# Tuning a minibinder against a RelE-like nuclease domain

The target is the Phage-Barnase-EndoU-ColicinE5/D-RelE like nuclease 3 domain-containing protein.

Target sequence: MGSGYNGYMHTKGANERFKPKKLMNELRNSGVKYTEKDVVLVTKNYNGKLLWLEKGNELSGLEHIEMRHRNDFDANTNIQDLLMKILASKPLKHFSRKKGKELADIYLYKVNSKLYLVAYGDNGYIVSFYPYGEGGNYV

Starting binder sequence: MESLKKEFRRVFLLLADEDNTTIYPDFMRFLKKAEKRVKGDKKARKIVREFKRQLRKAENREDVANVMFYFYEAMMAYPAFRGQ

Modelled complex:
């Protein structure tokens, strides 16, 4: 009941919260390749970079996060809400993954004494998201 | 016995420590332990060996972080690593 995917499907106003018209228009006009019907979140990071999350599959996106990492989150956490909050904060570390043909960088965050990882590409596509430390303080 | 996931996380936390100089040997030690834990699964052993090979090619901390990130994704994808 607390998953972001289910929350999107069951709440009035989910489009305004997770897919505001202004940001969706920015995504449409950005020139990046994306599947509009699959977008479940569009947001900006602390620097104003446009990022988006798609429904995805086993390998990337919201489905990947739910399938592989759901149990790392508190049971009633809405993943889309948390992700927006995390991305709005300044990351602790940024690791480039441009060696070879990988297009996503690793960003580490500390929020409320928890560490989180978000992987997103130069174009703003969000690949994965999960808590990294089990509630401990780090760095 | 502590899960491989918990053991991995302790090493992965070193990425956030700017002064840490042991992340390479600590992650290599973890991979060797993981290989022993999955010795009964040919596919899982092959996966660990490939990540050890990639880690040996790492030239800097960013390379290590990349190997660690992809290993964690593999560990979460394959049941043998989750103690089935």
């Amino acid at each position: 009941m607390g998953s972001g995917y289910n929350g999107y499907m069951h709440t009035k106003g989910a489009n305004e919260r997770f897919k505001p018209k202004k940001l969706m228009n920015e995504l449409r006009n950005s020139g990046v390749k994306y599947t509009e019907k699959d977008v479940v979140l569009v947001t900006k990071n602390y620097n104003g970079k446009l990022l988006w999350l798609e429904k995805g599959n086993e390998l990337s996106g919201l489905e990947h996060i739910e399938m592989r990492h759901r149990n790392d989150f508190d049971a009633n956490t809405n993943i889309q809400d948390l992700l927006m909050k995390i991305l709005a904060s300044k990351p602790l570390k940024h690791f480039s993954r441009k060696k070879g043909k990988e297009l996503a960088d690793i960003y580490l965050y500390k929020v409320n004494s928890k560490l989180y990882l978000v992987a997103y590409g130069d174009n703003g596509y969000i690949v994965s998201f999960y808590p990294y430390g089990e509630g401990g303080n780090y760095v | 016995m502590e899960s491989l996931k918990k053991e991995f996380r302790r090493v992965f936390l070193l990425l956030a420590d700017e002064d840490n100089t042991t992340i390479y040997p600590d992650f290599m030690r973890f991979l060797k332990k993981a290989e022993k834990r999955v010795k009964g699964d040919k596919k899982a052993r092959k996966i660990v060996r490939e990540f050890k090979r990639q880690l040996r090619k790492a030239e800097n901390r960013e390379d290590v972080a990349n190997v660690m990130f992809y290993f964690y994704e593999a560990m979460m994808a394959y049941p043998a690593f989750r103690g089935q």

All structures here are predicted, and every change in binding is computed from them rather than measured.

## Trial 1: Met76Arg

Met76, in binder helix 4, only grazes target Arg68 and His69. With arginine here, the design ranks worse, and the starting sequence stays. The variant cannot be placed reliably on the target, possibly because the new positive charge repels target Arg68.

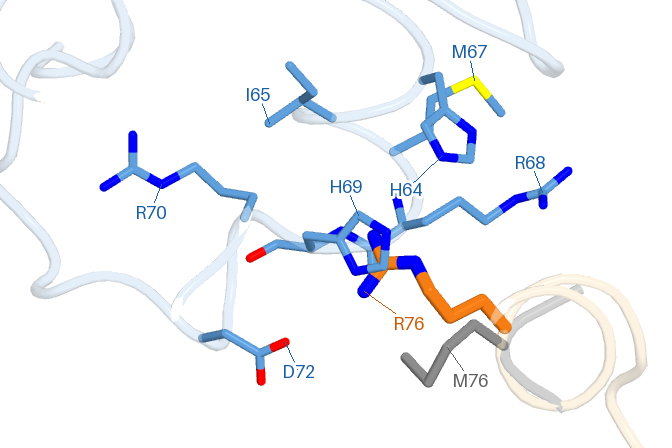
Met76Arg overlaid on the earlier pose, with the old side chain gray, the new one orange and target residues, including Arg68 and His69, blue. Dashes in these pictures mark polar contacts in a single prediction; only those that persist from model to model count as bonds in the text.

## Trial 2: Asp63Asn

Binder Asp63, also in helix 4, has no consistent partner on the target. Its neutral counterpart, asparagine, ranks worse and is dropped. No dependable complex emerges, and the contacts do not explain the loss.

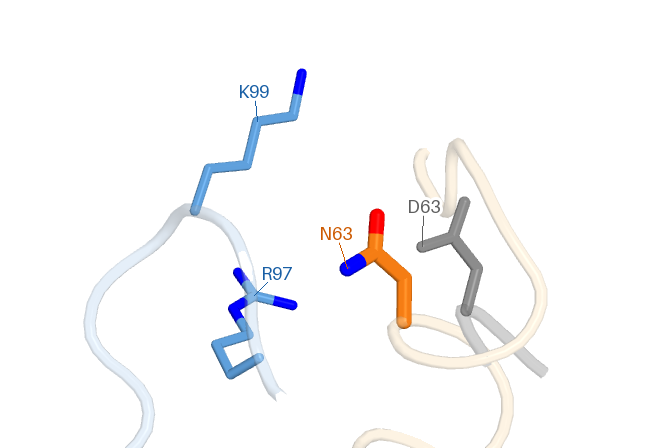
Asp63Asn, shown with target Arg97 and Lys99.

## Trial 3: Glu18Leu

Glu18 sits in a binder loop, resting against target Lys93 and forming a salt bridge with it. Leucine ranks worse than the starting design. The binder's placement becomes uncertain, plausibly because a hydrocarbon side chain cannot replace the charge pairing.

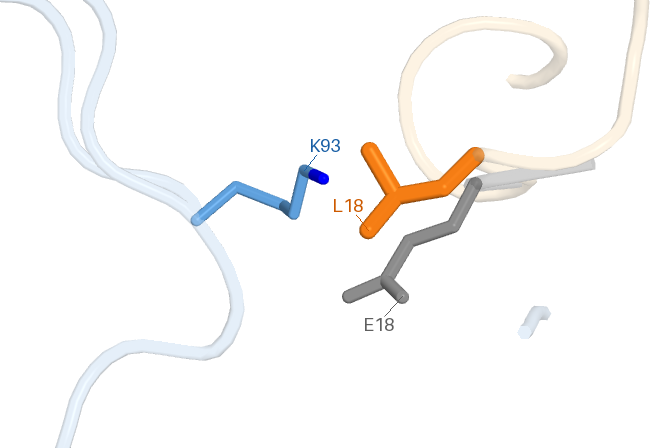
Glu18Leu overlaid on the earlier pose, with target Lys93.

## Trial 4: Glu18Arg

This mutation reverses the charge of the same loop glutamate, the partner of target Lys93. The variant ranks worse, so glutamate remains. There is no convincing pose; both leucine and arginine forfeit the salt bridge, and arginine may add repulsion.

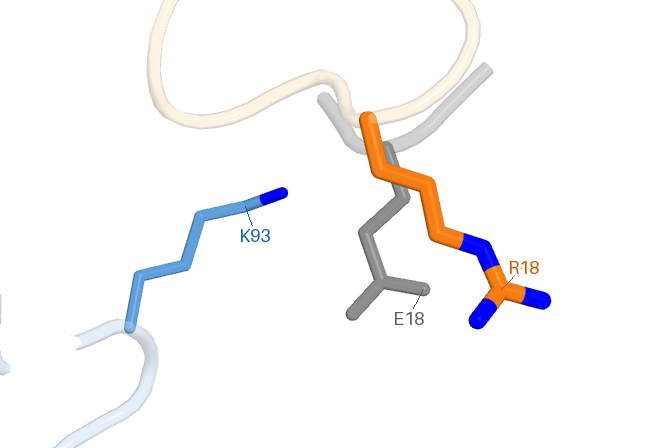
Glu18Arg, shown with target Lys93.

## Trial 5: Glu73Asp

In binder helix 4, Glu73 hydrogen-bonds to target His64. Shortening it to aspartate gives a design that ranks worse and is set aside. The predicted complex is unreliable. Aspartate keeps the charge but has one methylene less, so it may fall short of the histidine.

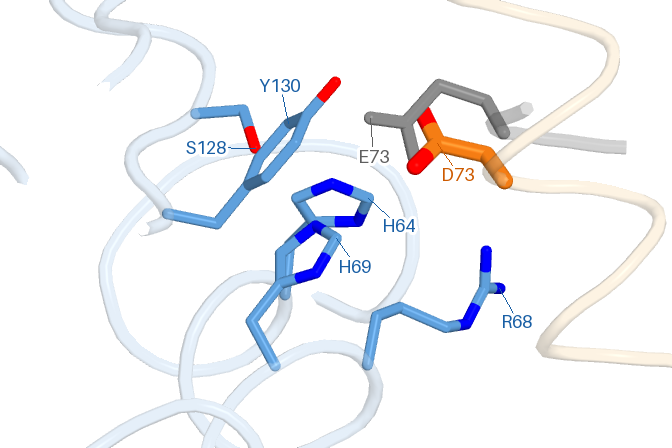
Glu73Asp, with target His64, Arg68 and Tyr130.

## Trial 6: Ala16Val

Ala16, in binder helix 1, brushes target Lys93 and Leu108. Valine ranks about the same and is not adopted. It also reaches target Leu92 and Tyr132, but all its contacts are light, probably too light to matter. Elsewhere, binder Glu62 gains a hydrogen bond to the backbone of target Ser96, and binder Glu73 a salt bridge to target Arg68, without net benefit.

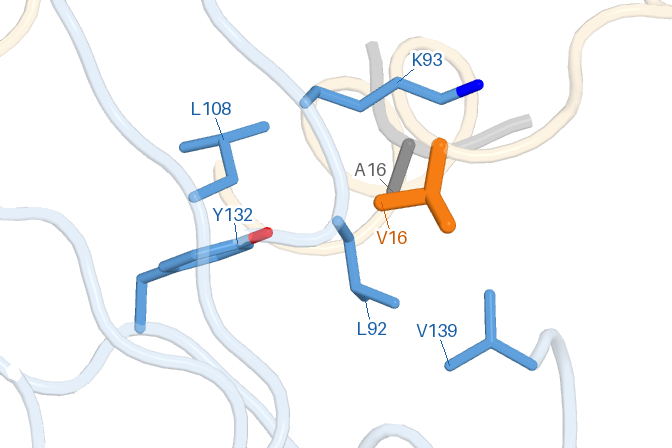
Ala16Val, with target Leu92, Lys93, Leu108 and Tyr132.

## Trial 7: Phe69Tyr

Phe69, in binder helix 4, lies on a hydrophobic patch formed by target strand residues Ile106, Leu117 and Ala119. Tyrosine ranks better, making this the best design so far. Its ring keeps the same partners, while neighbouring binder Tyr70 now leans on target Arg97. The gain may come from a subtle resettling of the helix, since the added hydroxyl has no evident bonding partner.

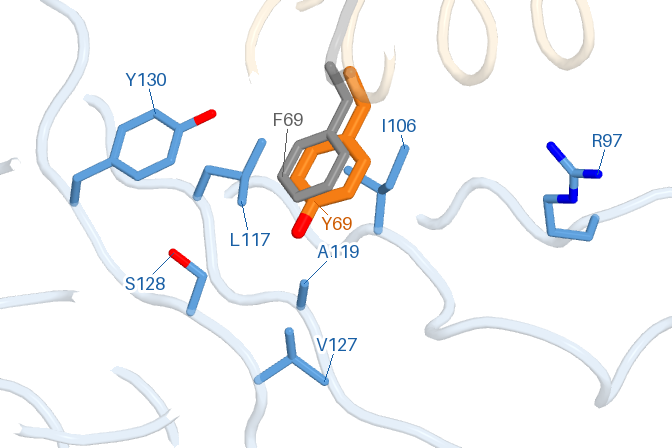
Phe69Tyr, with target Arg97, Ile106, Leu117 and Ala119.

## Trial 8: Asp63Glu

In the design carrying Tyr69, binder Asp63 forms a salt bridge with target Lys98. Lengthening it to glutamate ranks far worse, and aspartate stays. The variant has no trustworthy pose. Because the charge is unchanged, side-chain length or geometry seems to matter here.

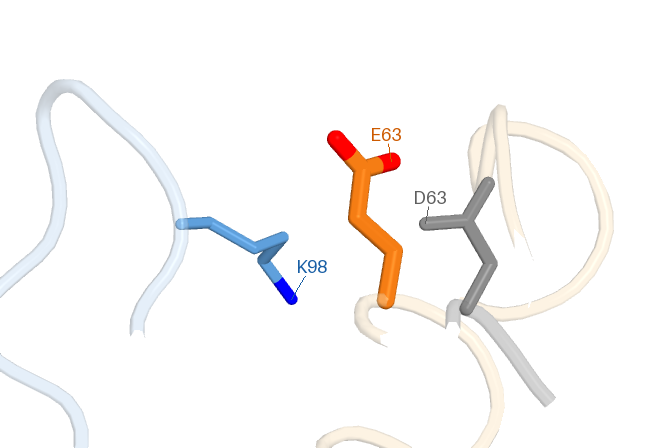
Asp63Glu, shown with target Lys98.

## Trial 9: Leu13Tyr

Leu13, in binder helix 1, sits against target Tyr132. The tyrosine variant ranks far worse than the best design so far. The prediction cannot position it with confidence, perhaps because a large, rigid ring crowds this part of the interface.

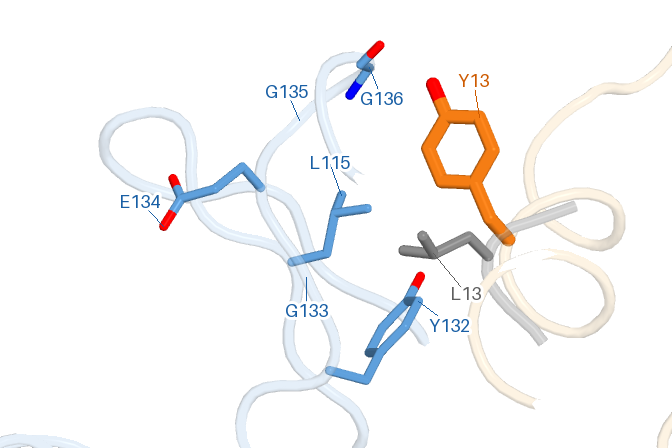
Leu13Tyr, with target Leu115, Tyr132 and Gly133.

## Trial 10: Asp63Pro

Proline now replaces binder Asp63, the helix 4 partner of target Lys98. The result ranks far worse and is discarded. No reliable binding mode appears. Proline removes the charge and constrains the backbone, and either effect could contribute.

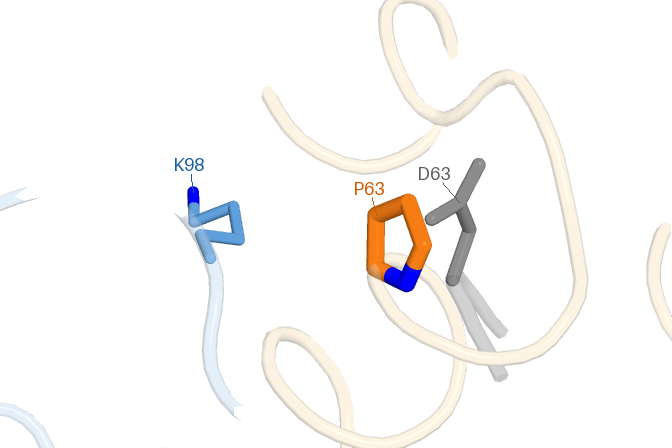
Asp63Pro, shown with target Lys98.

## Trial 11: Arg9Phe

From binder helix 1, Arg9 makes a salt bridge to target Asp72 and lies against target Tyr132. Phenylalanine ranks far worse, so arginine is retained. The complex becomes uncertain. A ring could in principle still meet the tyrosine, which points to the lost charge pair as a likely cause.

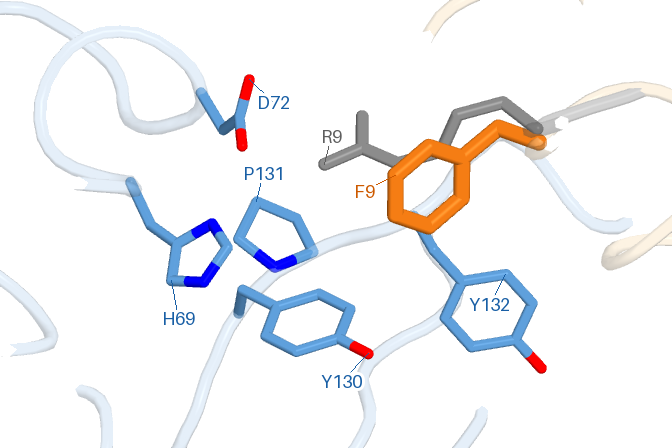
Arg9Phe overlaid on the earlier pose, with target Asp72, Pro131 and Tyr132.

## Trial 12: Asn66Phe

Asn66, in binder helix 4, hydrogen-bonds to the backbone of target Ser96 and contacts target Arg97. With phenylalanine, the design ranks far better, and the mutation is carried forward alongside Tyr69.

The ring nestles among target Phe95, Ser96, Arg97, Glu102 and Ile106. Burying this broader surface probably outweighs the lost hydrogen bond. Nearby, binder Asp63 gains a salt bridge to target Arg97, while binder Tyr70 trades its packing against that arginine for a hydrogen bond to target Glu102.

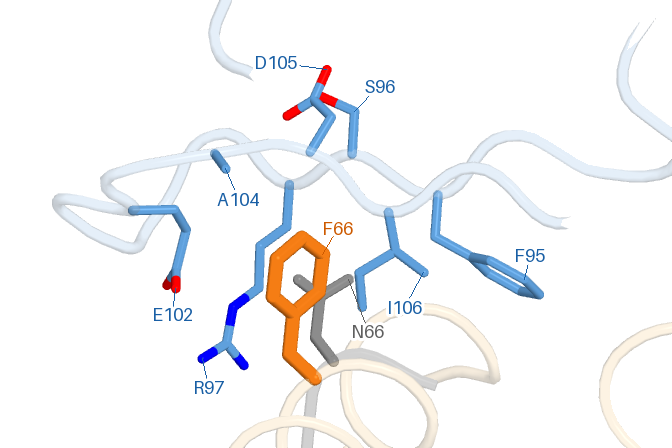
Asn66Phe, with target Phe95, Ser96, Arg97, Glu102 and Ile106.

## Trial 13: Phe66Gly

Glycine replaces binder Phe66, whose ring spans the target surface around Phe95, Arg97 and Ile106. This ranks far worse, and phenylalanine stays. Glycine only skims target Arg97 and Ile106, and binder Asp63 loses its bridge to that arginine, although binder Glu18 gains packing against target Lys93. The vacated space is the likely cost, perhaps compounded by glycine's low helix propensity.

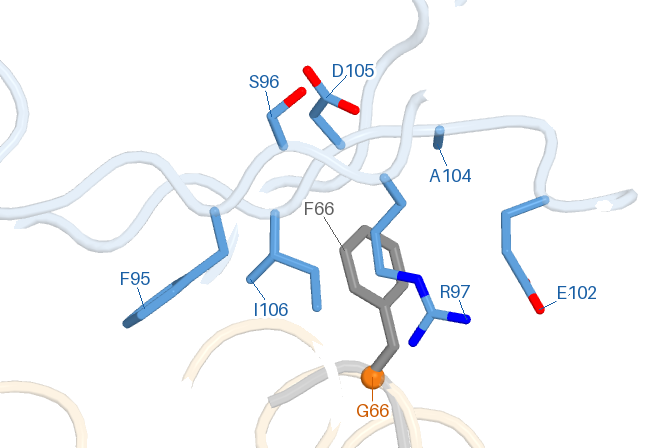
Phe66Gly, with target Phe95, Arg97 and Ile106.

## Trial 14: Leu13Gln

Binder Leu13 now contacts target Leu115, Tyr132 and Tyr138 from helix 1. Glutamine ranks better and joins Phe66 and Tyr69 in the best design so far.

It still lies against target Leu115 and Tyr132, though no longer Tyr138. Binder Arg9 shifts its hydrogen bond from the backbone of target Pro131 to that of Tyr132, and binder Met76 loses its packing against target His69. Given the tyrosine result, this site may suit a slender, flexible polar side chain, although the contacts alone do not settle the reason.

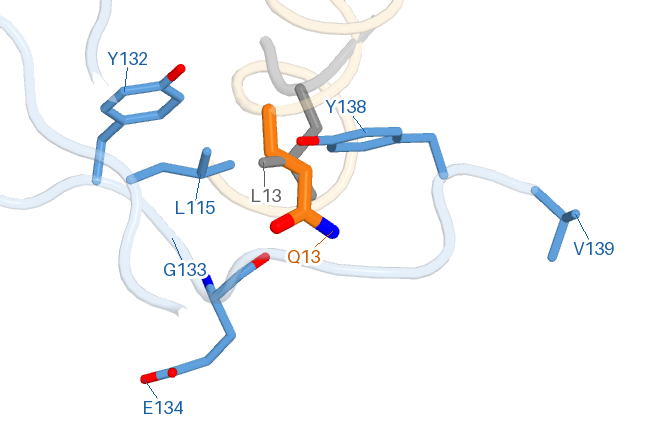
Leu13Gln, with target Leu115, Tyr132 and Tyr138.

## Trial 15: Leu15Tyr

Leu15, in binder helix 1, rests on target Phe95. Tyrosine ranks far worse and is not kept. It retains that contact and adds target Leu108, while binder Asp63 gains a salt bridge to target Lys99. However, binder Phe12 loses its packing against target Tyr130, and binder Arg9's hydrogen bond returns to the backbone of target Pro131. The larger ring may nudge helix 1 out of its preferred position.

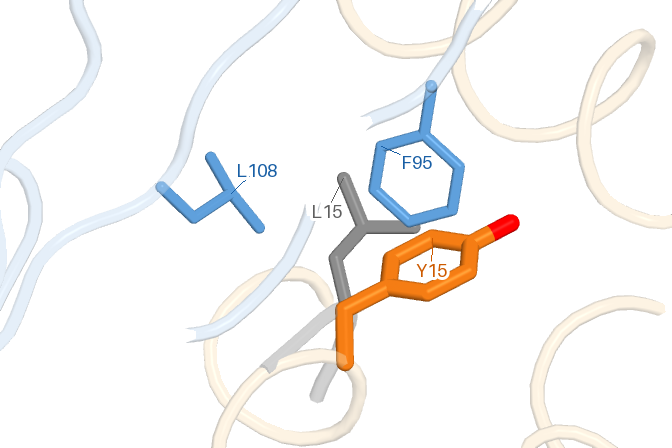
Leu15Tyr, with target Phe95 and Leu108.

## Trial 16: Phe66Gly

The glycine mutation is repeated, now in the binder carrying Gln13, where Phe66 still contacts target Phe95, Ser96, Arg97, Glu102 and Ile106. Again it ranks far worse and is dropped. Only faint contacts with target Arg97 and Ile106 remain, and binder Asp63 loses its bridge to the arginine. Gln13 apparently cannot compensate for the missing ring.

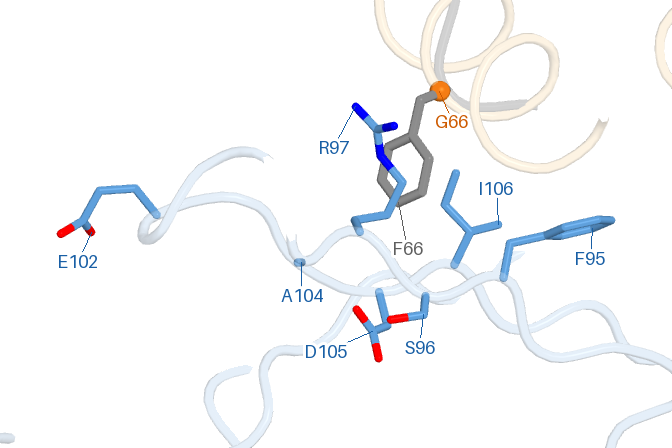
Phe66Gly, shown with target Phe95, Ser96, Arg97 and Ile106.

## Trial 17: Phe66Gln

Glutamine takes the place of binder Phe66 against the target patch around Phe95, Arg97 and Ile106. The variant ranks far worse, leaving the best design so far unchanged. Glutamine makes only glancing contact with target Phe95, Ser96, Arg97, Ala104 and Ile106, and binder Asp63's bridge to target Arg97 disappears. Together with asparagine and glycine, this suggests that the site rewards a broad, nonpolar face.

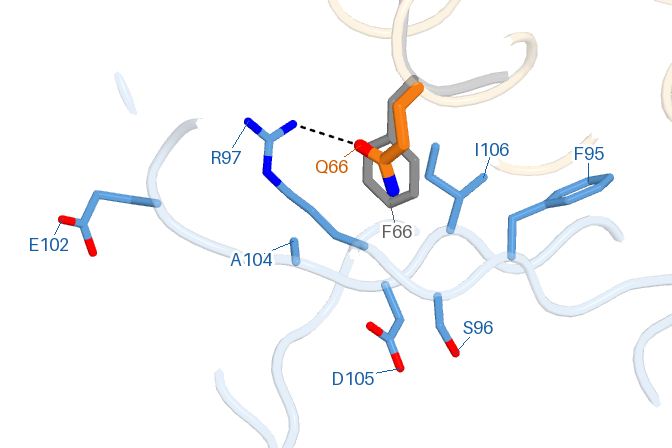
Phe66Gln, with target Phe95, Ser96, Arg97, Ala104 and Ile106.

## The final design

The overall best design carries Leu13Gln, Asn66Phe and Phe69Tyr. It ranks far better than the start, and its interface is predicted with confidence.

Final binder sequence: MESLKKEFRRVFQLLADEDNTTIYPDFMRFLKKAEKRVKGDKKARKIVREFKRQLRKAENREDVAFVMYYFYEAMMAYPAFRGQ

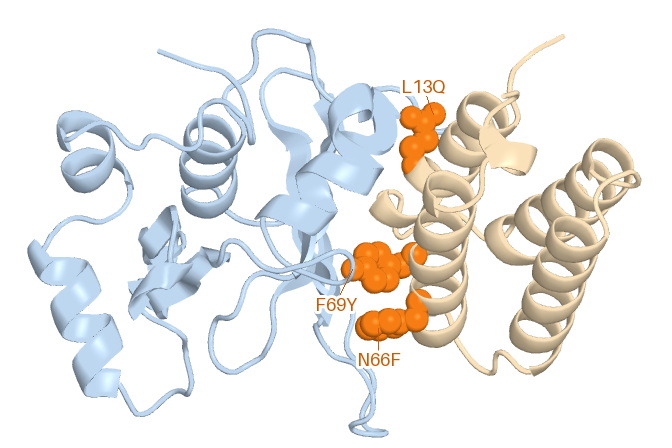
The final complex, with the target pale blue, the binder pale orange and the side chains from Leu13Gln, Asn66Phe and Phe69Tyr as orange spheres.

## What this target wants from a binder

The predictions favor aromatic side chains on binder helix 4: phenylalanine at 66 against target Phe95, Arg97 and Ile106, and tyrosine at 69 over target Ile106, Leu117 and Ala119. Binder Phe12 and Tyr72 both meet target Tyr130, and binder Tyr70 bonds to target Glu102, though no mutation tests these positions. On binder helix 1, glutamine is favored at 13, beside target Leu115 and Tyr132, and leucine at 15, against target Phe95.

Around this core, the predictions favor complementary charges: binder Lys5 and Arg9 pair with target Asp72, and binder Asp63 with target Arg97. Aspartate outranks every replacement tried at 63. Glutamate is also preferred at binder positions 18 and 73 in the starting design, although neither makes a steady contact in the final one.

The changes to avoid, by these predictions, are glycine or a polar amide at binder position 66, bulky tyrosine at 13 or 15, loss of the charge at 9, and arginine at 76 beside target Arg68.